# Mutating a nanobody against holo-[acyl-carrier-protein] synthase

The target was a bacterial holo-[acyl-carrier-protein] synthase, the enzyme that attaches the phosphopantetheine arm to acyl carrier protein. The site was a largely helical surface where arginines lay alongside aromatic and aliphatic side chains.

Target sequence: MIIGIGSDLIDIRRIEKTLARHGSRFTERVFTERERAKAESRKRQADTYAKRFAAKEACSKALGTGLSHGVFWRDMEVINLPSGKPTMSLTNGAEVRLQSMMPEGMKAVVHLSITDEYPMAQAFVIIEAVPA

Starting nanobody (VHH): EVQLLESGGGLVQPGGSLRLSCAASGRTSSIFAMAWFRQAPGKERELVSEIDSFGLTKYADSVKGRFTISRDNSKNTLYLQMNSLKPEDTAVYYCNALLLRGIDVSEYWGQGTLVTVSS

Structure prediction before any mutation:
């Protein structure tokens, strides 16, 4: 059953501006090492950063907390399966919040969908409870 | 709209210590990083140390092992403990804060506090 949904739409040009002005001071505080490595391996780094940012915003909305109540940027990591399909890995306060939403005997499945059409990037997150 | 007020600067002999403070006021809940920068006469402003909301710290190589950054969230105050001071540490020290509102980063500076290290 669906227990949370969130979406976010972001202008990649705003990410470009923030990256140009603040560089690693921004990226190291918001993104994990793995996320930074992925973005920096890409031809258009800002597109990847924007998609990851939108995913984290969408996830925080699906959790119902925003970036509060112990839910922080780096605790919601975008990762890729071997197939290349994106998903989210939640840790620390984000994981605690996710588990607190689960009915007894159920486990969480987080679904992530990301798209972009320059200059826009968009992410959707669905949190599903399934039998453990 | 964050205001930053530094204190604790002064004149100290080589090998001495000082503790700088930066009181933050206003909309401080959106701060994701705070830092100390310094600017010596005729030089560009440089990062000395930074701390984030998780307590992760970074230091310029020239100050590692001598300076310690810390933050008291209950008082919204940033500290820089400076030990084993050298004449090369003479500069105006500035408090800096970064706030994240959506993807936009806003940067705030204090007015600075002078540290002079000389005999």
């Amino acid at each position: 059953m669906i227990i949370g949904i969130g979406s976010d739409l972001i202008d990649i040009r705003r990410i470009e501006k923030t990256l140009a002005r603040h560089g690693s001071r921004f990226t190291e505080r918001v993104f994990t090492e793995r996320e930074r490595a992925k973005a920096e391996s890409r031809k258009r780094q800002a597109d990847t950063y924007a998609k990851r940012f939108a995913a984290k915003e969408a996830c925080s909305k699906a959790l119902g907390t925003g970036l509060s109540h112990g839910v922080f940027w780096r605790d919601m990591e975008v990762i890729n399966l071997p197939s290349g399909k994106p998903t989210m890995s939640l840790t620390n306060g984000a994981e605690v919040r996710l588990q607190s939403m689960m009915p007894e005997g159920m486990k969480a499945v987080v679904h992530l969908s990301i798209t972009d059409e320059y200059p826009m990037a968009q992410a959707f997150v669905i949190i599903e409870a399934v039998p453990a | 709209e964050v205001q930053l007020l530094e204190s604790g600067g002064g004149l100290v002999q080589p090998g001495g210590s000082l503790r700088l403070s930066c009181a933050a006021s206003g909309r401080t809940s959106s701060i994701f990083a705070m830092a100390w920068f310094r600017q010596a006469p005729g030089k560009e402003r440089e990062l000395v140390s930074e701390i984030d909301s998780f307590g992760l710290t970074k230091y310029a190589d020239s100050v590692k092992g001598r300076f310690t950054i810390s933050r008291d969230n209950s008082k919204n105050t940033l500290y820089l403990q400076m030990n084993s001071l050298k004449p090369e540490d003479t500069a105006v020290y500035y408090c800096n804060a970064l706030l994240l509102r959506g993807i936009d980063v806003s940067e705030y500076w204090g007015q600075g506090t002078l540290v002079t290290v000389s005999s």

Numbering is sequential along each chain and follows no antibody scheme. All structures and binding effects here were computed, and none were measured. Each mutation was made on the best design so far, called the baseline, and compared with it.

## 1. D104Q

Modelling placed D104Q below the baseline, so it was dropped. In the binder's CDR3, D104 had formed a salt bridge with target R14. The glutamine variant had no reliable pose, so its contacts were unknown, but a neutral amide would have given up the attraction to that arginine.

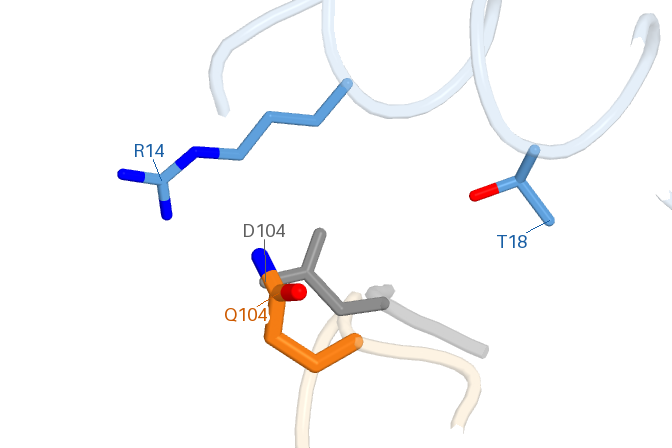
D104Q near target R14 and T18, with the old side chain gray, the new one orange and target residues blue. Dashes in these pictures mark polar contacts in a single prediction; the text counts only contacts that most of the models share.

## 2. I103P

I103P strengthened the predicted interaction and entered the baseline. This CDR3 isoleucine had lain against target I10, R14, I15, F26 and F53. Proline kept all but F26 and added a backbone hydrogen bond to target T18, while binder E50 stopped packing against target R25. The ring may have held the loop in a shape that suited this mostly hydrophobic patch.

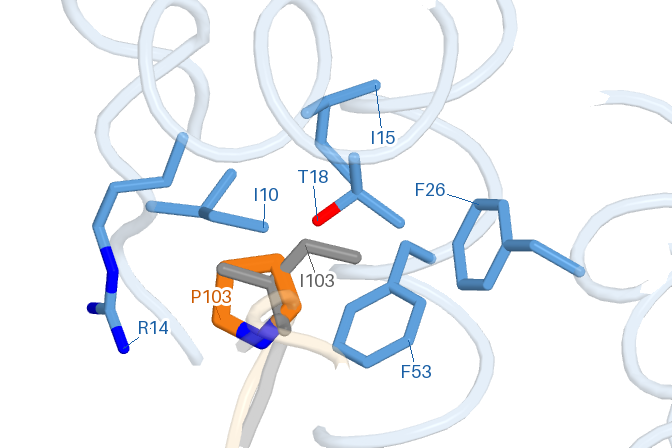
I103P with target I10, R14, I15, T18, F26 and F53.

## 3. D52S

The computed effect of D52S on binding was unfavorable, and aspartate stayed. From CDR2, D52 had rested against target R29 and formed salt bridges with both R29 and R74. Serine only grazed R29, and losing a charge shared by both arginines probably explained the decline.

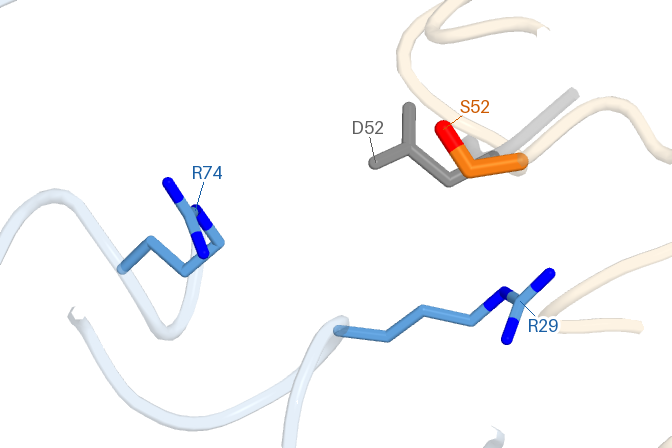
D52S with target R29 and R74.

## 4. L98T

With L98T, the binder was predicted to hold the target far less firmly, and the mutation was discarded. L98 in CDR3 had leaned on target R25, whereas the variant could not be placed with confidence. Arginine has a greasy stem beneath its charged tip, which the shorter, more polar threonine may have covered poorly.

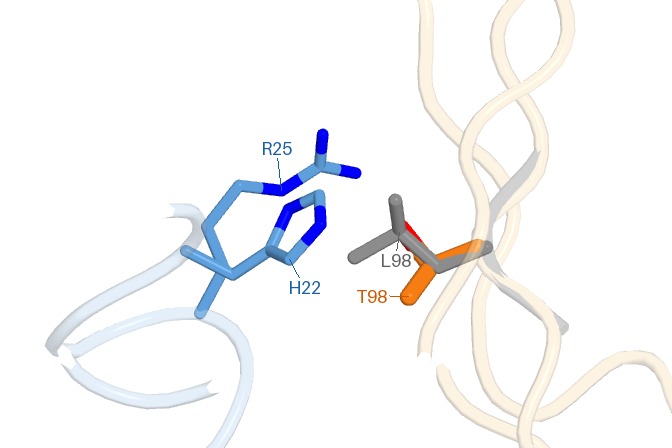
L98T laid onto the earlier design's pose, with target H22 and R25.

## 5. F54P

F54P came out far above the baseline in the predictions and was adopted. The CDR2 phenylalanine had contacted target F72 and R74; proline touched only F72. Neighboring binder S53 also came against F72, while binder V105 lost contact with target F26. The contacts alone did not explain so large a gain, though proline may have favored a better-fitting CDR2 turn.

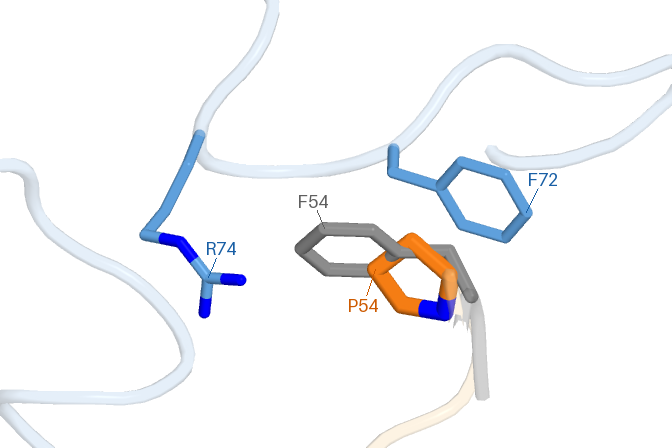
F54P with target F72 and R74.

## 6. A35Q

A35Q weakened the modelled interaction and was not kept. The CDR1 alanine had scarcely reached target R25, and glutamine made a hydrogen bond to it. Binder A33 also gained contact with target R29. However, binder F37 lost its packing on R25, and binder E50 lost both its salt bridge to R25 and its packing on R29. The longer side chain seemed to disturb more than its hydrogen bond repaid.

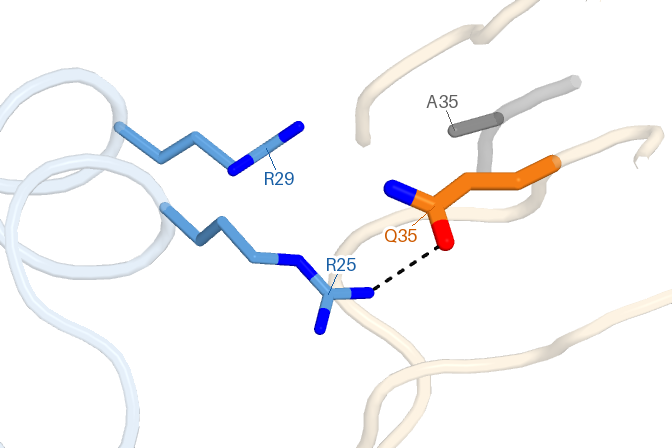
A35Q with target R25 and R29.

## 7. L56D

The predicted effect of L56D was favorable, and it joined the baseline. L56 in CDR2 had packed against target R74 and made a backbone hydrogen bond to target R29. Aspartate traded both for a salt bridge with R74, suggesting that charge pairing was worth more here than hydrophobic contact.

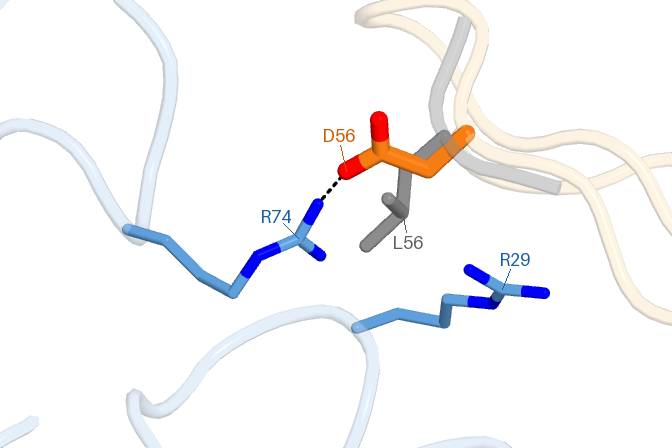
L56D with target R29 and R74.

## 8. N96F

With N96F, the binder's expected hold on the target was much weaker, so asparagine remained. At the base of CDR3, N96 had hydrogen-bonded to target R25. No dependable pose emerged for the variant. Phenylalanine could not have made that side-chain bond, and its ring may have crowded the arginine.

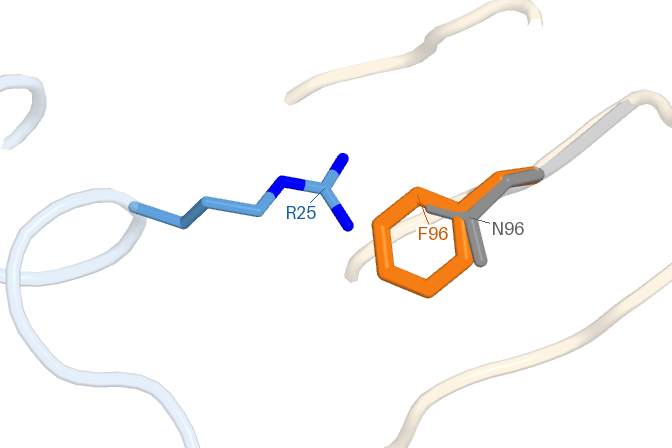
N96F laid onto the earlier design's pose, with target R25.

## 9. L100A

The calculations put L100A about level with the baseline, which kept its leucine. L100 in CDR3 had nestled against target F26, F53 and W73. Alanine made no consistent contact, although binder V105 gained a backbone hydrogen bond to target H22. Either that bond compensated, or the leucine had contributed less than its aromatic surroundings suggested.

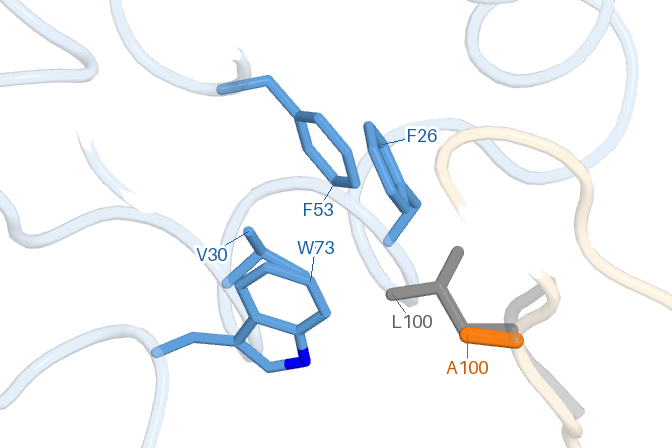
L100A with target F26, V30, F53 and W73.

## 10. P103V

P103V weakened the predicted interaction, and proline was retained. At this CDR3 position, valine touched the same target residues, I10, R14, I15 and F53, and preserved the backbone hydrogen bond to T18. Contacts therefore did not account for the difference. Proline's advantage over both isoleucine and valine pointed instead to its restraint of the backbone.

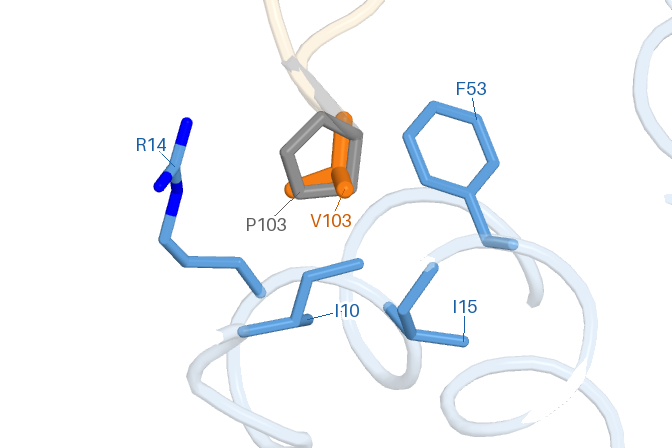
P103V with target I10, R14, I15 and F53.

## 11. F32L

F32L had essentially no computed effect on binding and was not carried forward. F32 in CDR1 had lain against target R29; leucine did the same and also reached target V30. Either hydrophobic side chain apparently served, and the extra contact brought no clear benefit.

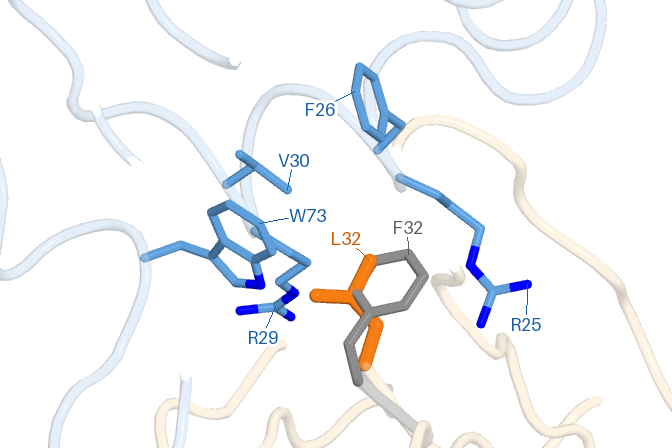
F32L with target R25, F26, R29, V30 and W73.

## 12. F32Y

With F32Y, the binder was predicted to hold the target more firmly, and this became the baseline. Tyrosine preserved the CDR1 contact with target R29 and added a hydrogen bond to the backbone of target R25. Since leucine had made little difference and tyrosine differs from phenylalanine only by a hydroxyl, that bond was the likely source of the gain.

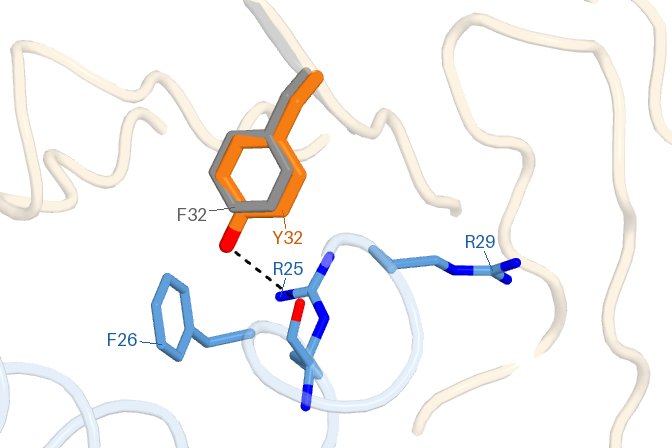
F32Y with target R25, F26 and R29.

## 13. L98G

Modelling placed L98G far below the baseline, and it was set aside. Glycine lost the CDR3 leucine's packing against target R25 and made no lasting contact of its own. Binder Y32 also lost its hydrogen bond to the R25 backbone. Glycine may have loosened the loop, but the similar result with threonine suggested that leucine's hydrophobic bulk was what mattered.

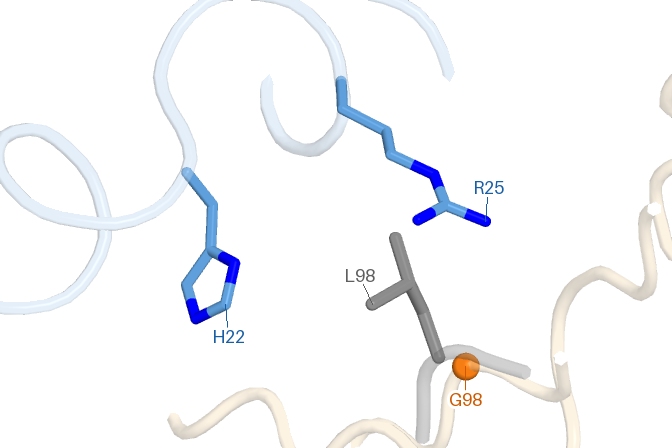
L98G with target H22 and R25.

## 14. E107L

E107L greatly weakened the modelled interaction, so glutamate stayed. Near the end of CDR3, E107 had formed a salt bridge with target R25. The variant's pose was too uncertain to interpret, but leucine would have removed a countercharge from an arginine closely surrounded by the binder.

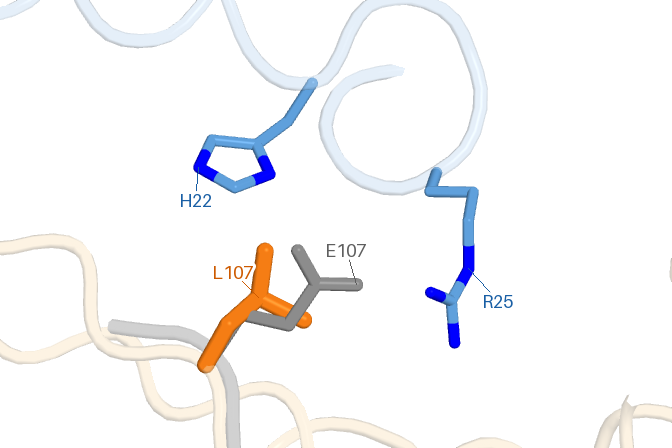
E107L laid onto the earlier design's pose, with target H22 and R25.

## 15. V105F

The predicted effect of V105F was strongly unfavorable, and it was rejected. V105 in CDR3 had sat against target T18 and H22, and phenylalanine added target F26. Binder Y32 shifted its hydrogen bond from the backbone of target R25 to that of R29 and met target W73, while binder E50 regained packing on R25. Despite the added contacts, the larger ring may have pushed the interface into a poorer fit.

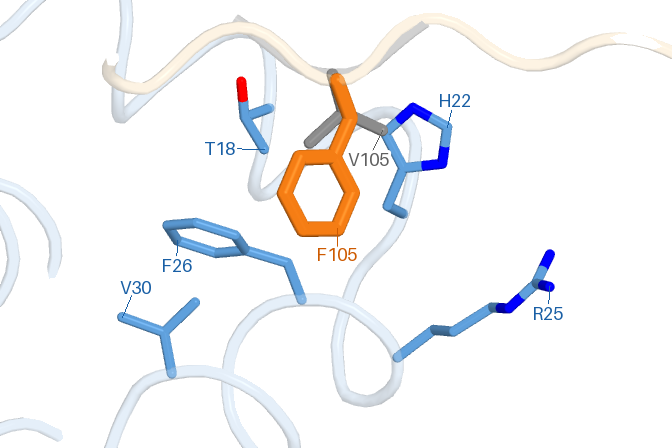
V105F with target T18, H22, R25, F26 and V30.

## 16. A33L

With A33L, the binder's computed hold on the target was firmer, and the mutation was kept. The CDR1 alanine had made no persistent contact. Leucine reached target R25 and R29, and binder Y32 gained contact with target F26. It plausibly filled spare room along the arginine stems, and the existing salt bridges survived.

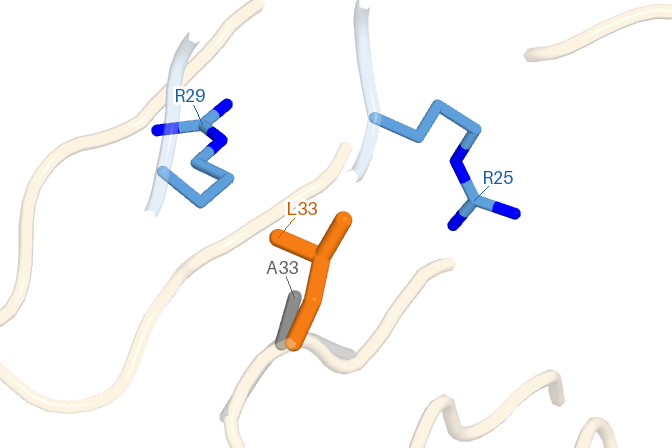
A33L with target R25 and R29.

## The resulting design

The best design carried F32Y+A33L+F54P+L56D+I103P. It was predicted to bind far better than the starting nanobody, with a confidently modelled interface.

Final sequence: EVQLLESGGGLVQPGGSLRLSCAASGRTSSIYLMAWFRQAPGKERELVSEIDSPGDTKYADSVKGRFTISRDNSKNTLYLQMNSLKPEDTAVYYCNALLLRGPDVSEYWGQGTLVTVSS

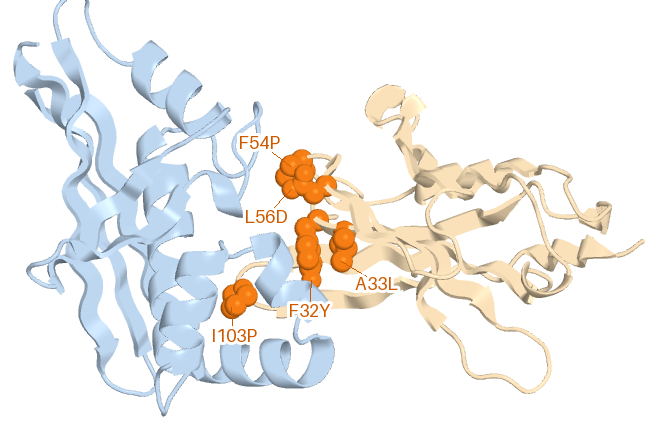
The whole final complex, with the target pale blue, the binder pale orange and side chains that differ from the start as orange spheres.

## What the target wants from a binder

The predictions favored a binder built around the target's arginines. Target R25 was central, with acidic E107, hydrogen-bonding N96 and hydrophobic L98 on the binder all sensitive to replacement. Binder aspartates were preferred at 52 for target R29 and R74, at 56 for R74, and at 104 for R14. Binder E50, F37 and K58, the last paired with target E28, also made contacts but were never mutated.

Around those charges, the models favored leucine at binder position 33 against the arginines and tyrosine at 32 to reach the target backbone. Proline was preferred at 54, beside target F72, and at 103, against target I10, I15 and F53. Position 100 tolerated alanine.

The predictions argued against neutralizing the tested acids, shrinking L98, or introducing glutamine at 35 or phenylalanine at 96 or 105. Added contacts alone were a poor guide, particularly when they displaced existing bonds to target R25.